# Fitting a minibinder to a Nocardioides ATP-binding protein

The starting design is a helical minibinder of 92 residues. It rests its first two helices against a helix and the adjoining loop of its target, an ATP-binding protein from Nocardioides. All structures and binding outcomes here are computed predictions, and none has been measured.

Target sequence: MSNQVGRLHVLIGLPGSGKSTFLRERFQVSHPEVAIFDDYQAHAIADQSDPQWSRNRPSAIETLRGGTPVLVSDISYCRASAIDRLVSLMRQDVPGVEIDLIYFANDPEAAAHNVRLRGRDQCEREIQLIREFSADYRPPASAMPGSAQSLEHR

Starting design: SEIRRLQARIDQLLGENVQLHREIGELARTDAQMKALAEFREEFRRILARYKRERPTMGNGAAREIIRELERLQRKLKALKGRVERENAAAA

The two are predicted to dock like this:
């Protein structure tokens, strides 16, 4: 019987980079037990002093402590400081947690193209977010290329 | 107790099923191979959800049923792994 904590996966990329397609079609298929917290920081927590955390934080920690792996994803993790804070807090709250960072390449033109193909009401807002986050986004050279076919969302 | 022993076996089979999913996912090279694995992922998640829901109050019969389901799924996953391995070798 394993008393090990679950592994934390962090999925990182600009809006329109193909994160949802990758998660649904590749990651979840090969990781059937992983608990998914997409848009992890989108649920702002007024009673928390740290903007990195969501209302799902207690559930994510409980899940990891129980040995179940977790994936979190949020646009804010395109900023290195947000990743550093997430990692620091998770290691504090879940001692021994192993953390995998899964990056998409910084390709704002491909991401904007995909957002326009979706044709949603929020298209111009998402394109503005792509520009803002891309400016400081520094993924490693091994980052995955963006996808041109991300038409479905969760 | 017997229920604790059965639940320990379920935990073991869950881990073995997860490992097979990961191994097949690393081997898979085609969309068809990934689609075949995705069907077994759905079966696995249904069993896992049932186990999590029933674990606090389950009796021996329910535990044995889950064991049988996981063992059947494990056999399917091992067969898929072998098929993927053969298909990959033939394409080389």
């Amino acid at each position: 019987m394993s008393n090990q904590v679950g592994r934390l996966h962090v999925l990182i990329g600009l809006p329109g980079s193909g994160k949802s397609t990758f998660l649904r079609e590749r990651f979840q298929v090969s990781h059937p037990e992983v608990a998914i917290f997409d848009d992890y920081q989108a649920h702002a927590i007024a009673d928390q002093s740290d903007p990195q955390w969501s209302r799902n934080r207690p559930s994510a920690i409980e899940t990891l402590r129980g040995g179940t792996p977790v994936l979190v994803s949020d646009i804010s993790y395109c900023r290195a400081s947000a990743i550093d804070r997430l990692v620091s807090l998770m290691r504090q709250d879940v001692p021994g947690v192993e953390i995998d960072l899964i990056y998409f390449a910084n390709d704002p033109e491909a991401a904007a193209h995909n957002v326009r193909l979706r044709g949603r009401d929020q298209c111009e807002r998402e394109i503005q977010l792509i520009r803002e986050f891309s400016a400081d986004y520094r993924p490693p050279a091994s980052a995955m290329p963006g996808s041109a076919q991300s038409l479905e969302h969760r | 107790s017997e229920i604790r022993r059965l639940q320990a076996r379920i935990d073991q089979l869950l881990g073995e099923n997860v490992q097979l999913h990961r191994e097949i996912g690393e081997l898979a090279r085609t969309d068809a191979q990934m689609k075949a694995l995705a069907e077994f992922r759905e079966e696995f998640r249904r069993i896992l959800a049932r186990y999590k829901r029933e674990r606090p109050t389950m009796g021996n019969g329910a535990a044995r049923e889950i064991i049988r389901e996981l063992e059947r799924l494990q056999r399917k996953l091992k067969a898929l792994k072998g098929r993927v391995e053969r298909e990959n070798a033939a394409a080389a």

On the binder's first helix, V18 lies against target E33 and H21 against target P32, while R22 touches target H31 and forms a salt bridge with E33. On the second helix, M34, L37 and A38 gather around target V29, with M34 also reaching target R26. Binder R41 and R45 hydrogen-bond to the target backbone at Q28 and P32, respectively. Binder F44 covers target P32 and E33, and binder L48 also meets E33.

Each candidate is made from the best design so far, called the working design, and compared with it. Mutation positions always refer to the binder.

## 1. Position 22

Problem: In your view, is R to H at position 22 a gain or a loss for binding?

Solution: A large predicted gain. Histidine keeps the contact with target H31, replaces the salt bridge to target E33 with a hydrogen bond, and adds a backbone-to-backbone hydrogen bond with target S30. The compact ring may let the first helix settle closer while still giving E33 a polar partner. This candidate becomes the working design.

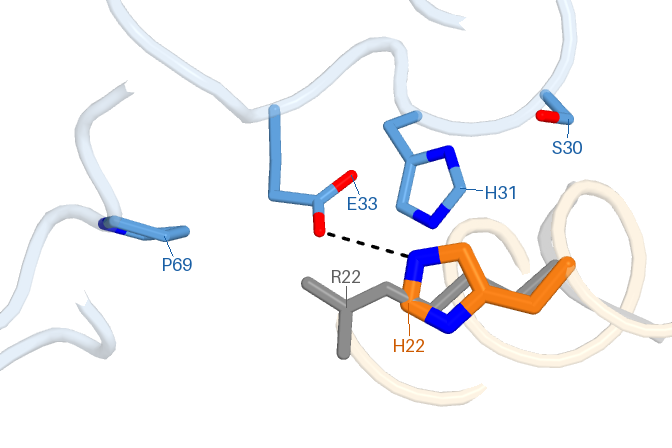
R to H at position 22, with the old side chain gray, the new one orange, and target S30, H31, E33 and P69 blue. These views use one predicted model apiece and draw its polar contacts as dashes; some don't hold up in repeat predictions, and the text doesn't count them.

## 2. Positions 18, 34 and 52

Problem: Do V to N at position 18, M to Q at position 34 and K to E at position 52 together make binding worse?

Solution: Yes, far worse in the prediction. Beforehand, V18 touches target E33, M34 lies against target R26 and V29, and K52 only grazes target T68. The candidate has no reliable placement. Making two packing residues polar may be costly, but the three effects cannot be separated.

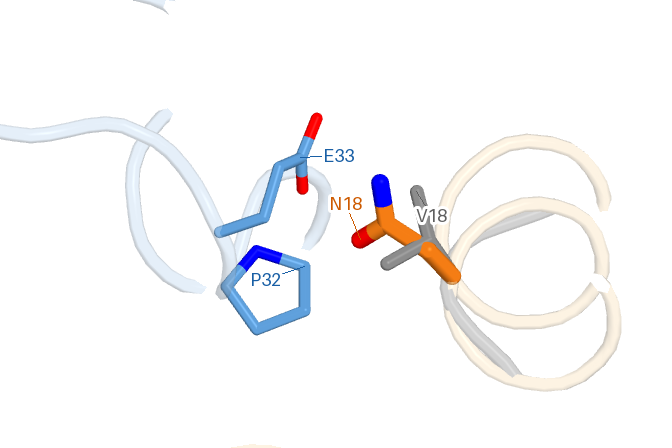
V to N at position 18, overlaid on the earlier pose beside target P32 and E33.

## 3. Positions 18, 44 and 45

Problem: Combining V to K at position 18, F to L at position 44 and R to L at position 45 makes a better binder. Agree or disagree?

Solution: Disagree; predicted binding is much worse. The original residues supply packing against target E33 and P32 and a hydrogen bond to the P32 backbone. With all three replaced, no convincing bound arrangement emerges, and this candidate alone cannot show which mutation matters.

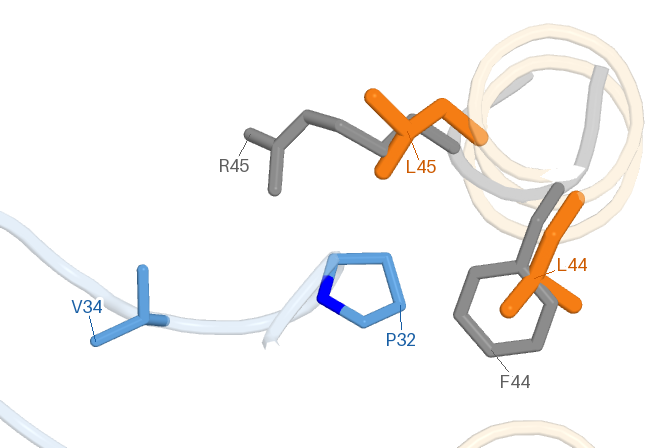
R to L at position 45 and F to L at position 44, near target P32 and V34.

## 4. Position 44

Problem: Is F to L at position 44, on its own, a gain or a loss?

Solution: A large computed loss. F44 rests against target P32, and with leucine the binder's placement becomes uncertain. Aromatic faces often pair well with proline rings, which may explain why leucine falls short. This mutation could be enough to account for the previous result.

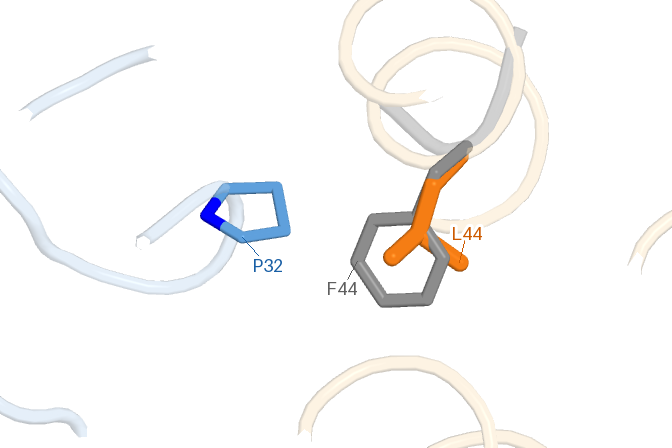
F to L at position 44, overlaid on the earlier pose beside target P32.

## 5. Position 21

Problem: Does the candidate with H to M at position 21 bind worse than the working design?

Solution: Yes, it is predicted to bind far worse. H21 meets target P32 from the first helix, whereas the methionine candidate finds no dependable fit. A flexible chain probably substitutes poorly for a flat ring against this proline.

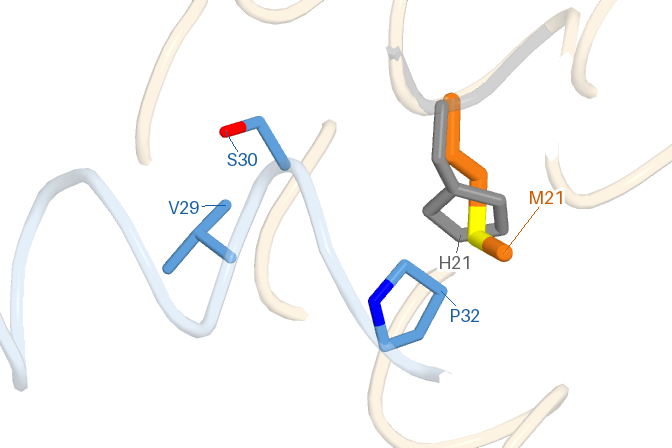
H to M at position 21, overlaid on the earlier pose near target V29, S30 and P32.

## 6. Position 45

Problem: R to V at position 45 improves binding. Agree or disagree?

Solution: Disagree; modelled binding is about equal. Arginine's hydrogen bond to the backbone of target P32 disappears, and valine only brushes that residue. The bond therefore seems to contribute little. The working design keeps R45.

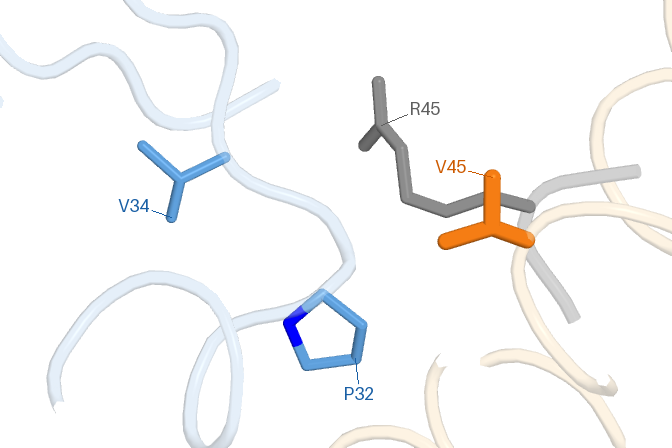
R to V at position 45, near target P32 and V34.

## 7. Position 44

Problem: Would you call F to I at position 44 a gain or a loss?

Solution: A heavy loss, by prediction. The ring that covers target P32 is gone, and the complex cannot be modelled with confidence. Isoleucine and leucine are both hydrophobic, so the position seems to need phenylalanine's size or flat shape as well.

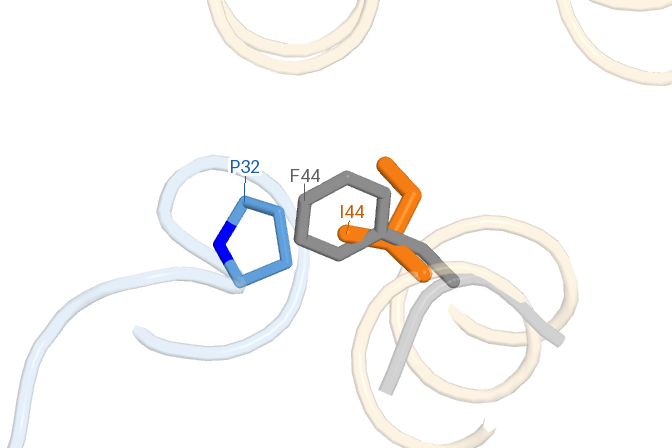
F to I at position 44, overlaid on the earlier pose beside target P32.

## 8. Positions 37, 41 and 52

Problem: Is binding worse with L to I at position 37, R to Y at position 41 and K to L at position 52?

Solution: Yes, it is expected to be much worse. In the working design, L37 touches target V29 and S30, R41 lies along target Q28, V29 and P32 and bonds to the Q28 backbone, and K52 skims target T68. No trustworthy pose remains afterward. Isoleucine's branching or tyrosine's bulk might disturb the fit around V29, but neither is tested alone.

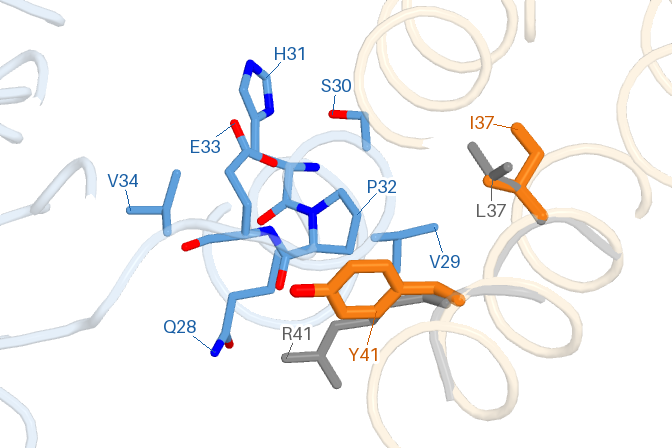
R to Y at position 41 and L to I at position 37, overlaid on the earlier pose along target Q28 through V34.

## 9. Position 25

Problem: G to S at position 25 gives a better binder. Agree or disagree?

Solution: Disagree; computed binding is far worse. G25, on the first helix, makes only glancing contact with target R26 and S30, yet serine leaves the binder without a clear placement. Glycine may be valuable because it leaves room for the target to approach.

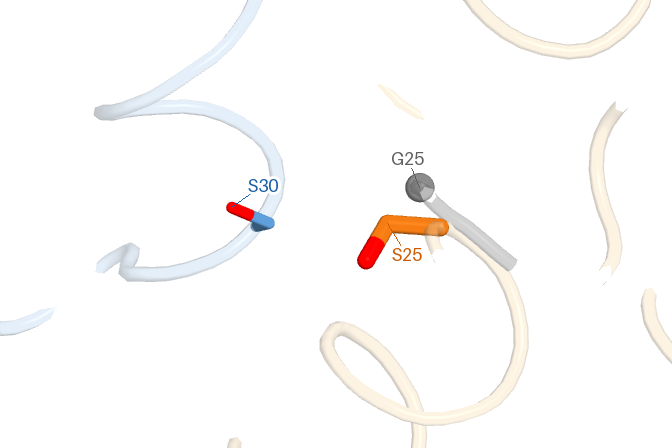
G to S at position 25, beside target S30.

## 10. Position 34

Problem: Do you expect a gain or a loss from M to W at position 34?

Solution: A predicted gain. Tryptophan keeps methionine's contacts with target R26 and V29 and also reaches S30. Elsewhere, binder D31 gains a salt bridge with target R26, binder H21 meets target S30, and binder R45 settles against target P32. The broad ring plausibly covers the target helix more fully and helps seat its neighbours. W34 joins the working design.

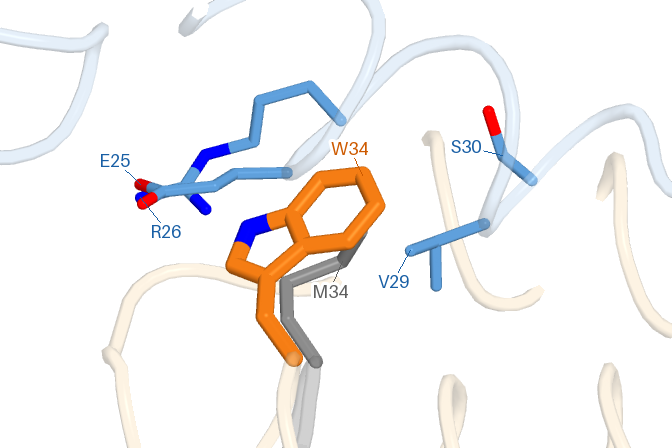
M to W at position 34, near target E25, R26, V29 and S30.

## 11. Positions 12, 21 and 30

Problem: Do Q to E at position 12, H to F at position 21 and T to N at position 30 weaken binding?

Solution: No, predicted binding improves. Phenylalanine stays against target P32, though histidine's contact with target S30 is lost. Positions 12, in the first helix, and 30, in a loop, have no lasting target contact before or after. A more hydrophobic ring on the proline is a plausible explanation, but no candidate isolates it. All three mutations are carried forward.

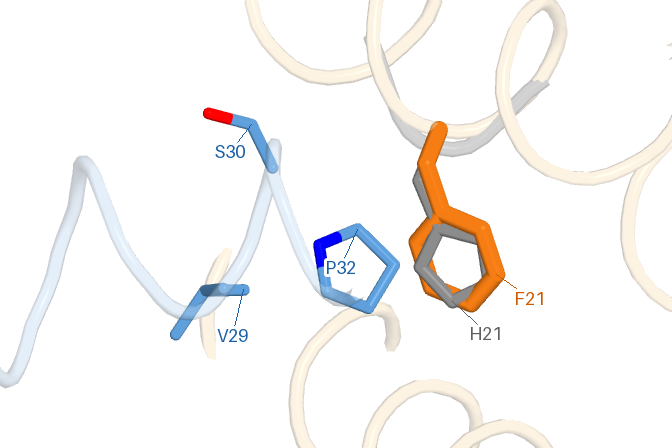
H to F at position 21, near target V29, S30 and P32.

## 12. Positions 38, 41 and 61

Problem: A to K at position 38, R to A at position 41 and G to E at position 61 together improve binding. Agree or disagree?

Solution: Disagree; the prediction is about level. K38 still touches target V29 and adds a salt bridge with target E25. A41 retains target V29 and P32 but loses Q28, and binder R45 moves its hydrogen bond from the P32 backbone to that of Q28. Binder L37 loses target S30, while position 61, on the third helix, makes no steady contact either way. Gains and losses may cancel, and these mutations are not kept.

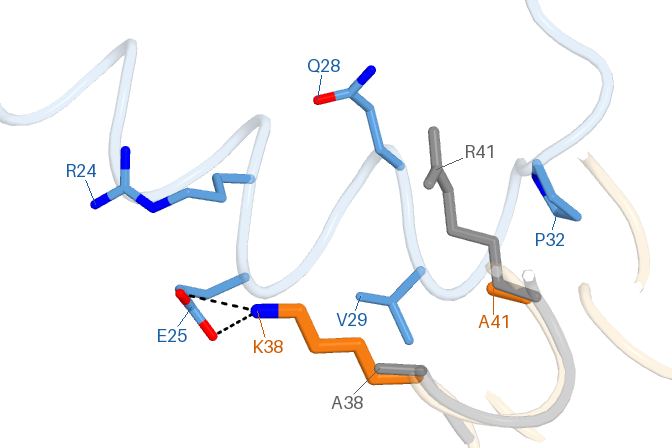
R to A at position 41 and A to K at position 38, near target E25, Q28, V29 and P32.

## 13. Position 45

Problem: Is R to Q at position 45 a gain or a loss?

Solution: Seemingly neither; the prediction is a wash. Glutamine preserves the hydrogen bond to the backbone of target P32 but gives up arginine's packing there. As with valine, removing the positive charge appears to matter little. R45 stays.

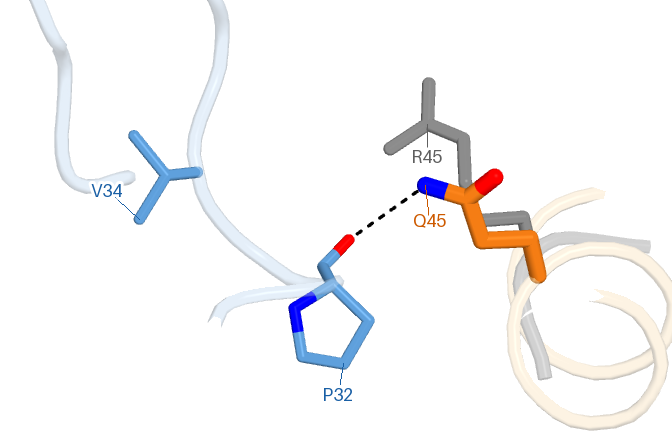
R to Q at position 45, near target P32 and V34.

## 14. Position 21

Problem: Is the candidate with F to V at position 21 a worse binder than the working design?

Solution: Yes, far worse as modelled. Phenylalanine lies against target P32, while the valine candidate has no well-defined pose. Valine may be too short to cover the proline, and it offers no flat face.

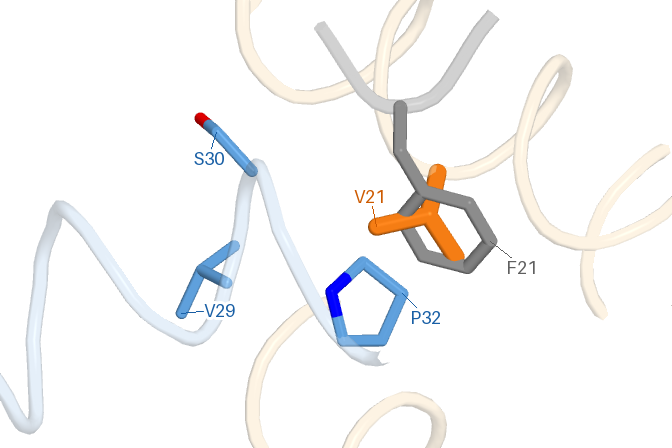
F to V at position 21, near target V29, S30 and P32.

## 15. Position 21

Problem: F to Q at position 21 strengthens binding. Agree or disagree?

Solution: Disagree; predicted binding falls sharply. A flexible polar chain replaces the ring on target P32, and no reliable complex results. Since methionine and valine also fare badly, polarity alone is an unlikely cause. The common thread seems to be the loss of the aromatic ring that histidine and phenylalanine share.

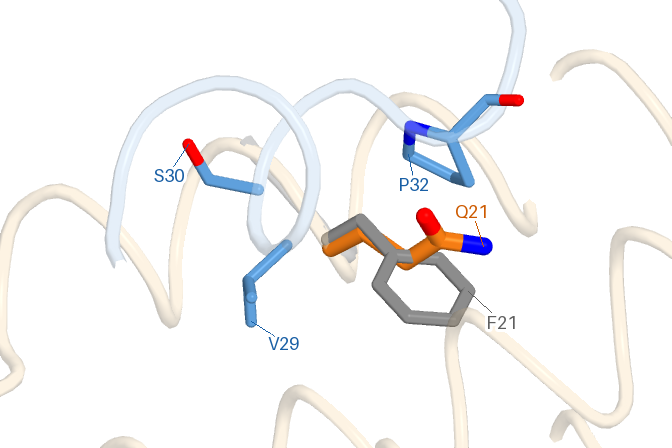
F to Q at position 21, overlaid on the earlier pose near target V29, S30 and P32.

## What this target wants from a binder

The best design is candidate 11, which is predicted to bind far better than the start. It carries Q to E at position 12, H to F at position 21, R to H at position 22, T to N at position 30 and M to W at position 34.

Final design: SEIRRLQARIDELLGENVQLFHEIGELARNDAQWKALAEFREEFRRILARYKRERPTMGNGAAREIIRELERLQRKLKALKGRVERENAAAA

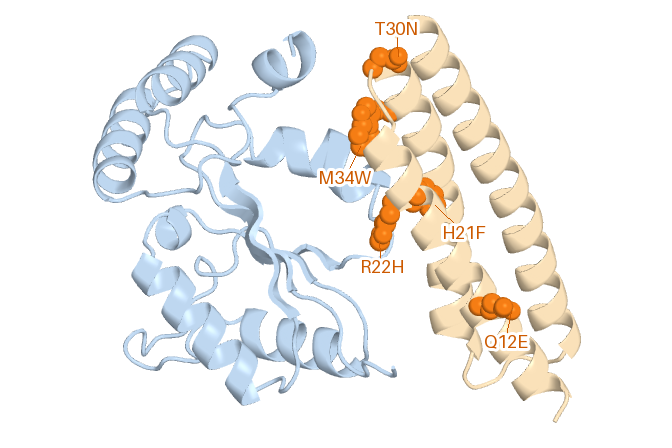
The whole final complex, with the target pale blue, the binder pale orange, and side chains that differ from the start as orange spheres.

The predictions favor aromatic rings at binder positions 21 and 44, both against target P32, and histidine at position 22, touching target H31 and hydrogen-bonding to E33. Along the target helix, they favor a broad tryptophan at position 34 over target R26, V29 and S30. Binder L37, A38 and R41 also surround target V29, binder V18 meets target E33, and binder D31 pairs with target R26, though none of these is tested alone.

Position 45 is forgiving, accepting valine or glutamine, and position 41 tolerates alanine at least alongside K38 and E61. The predictions argue against non-aromatic replacements at positions 21 and 44, and against replacing G25, where even a small serine brings a large computed loss.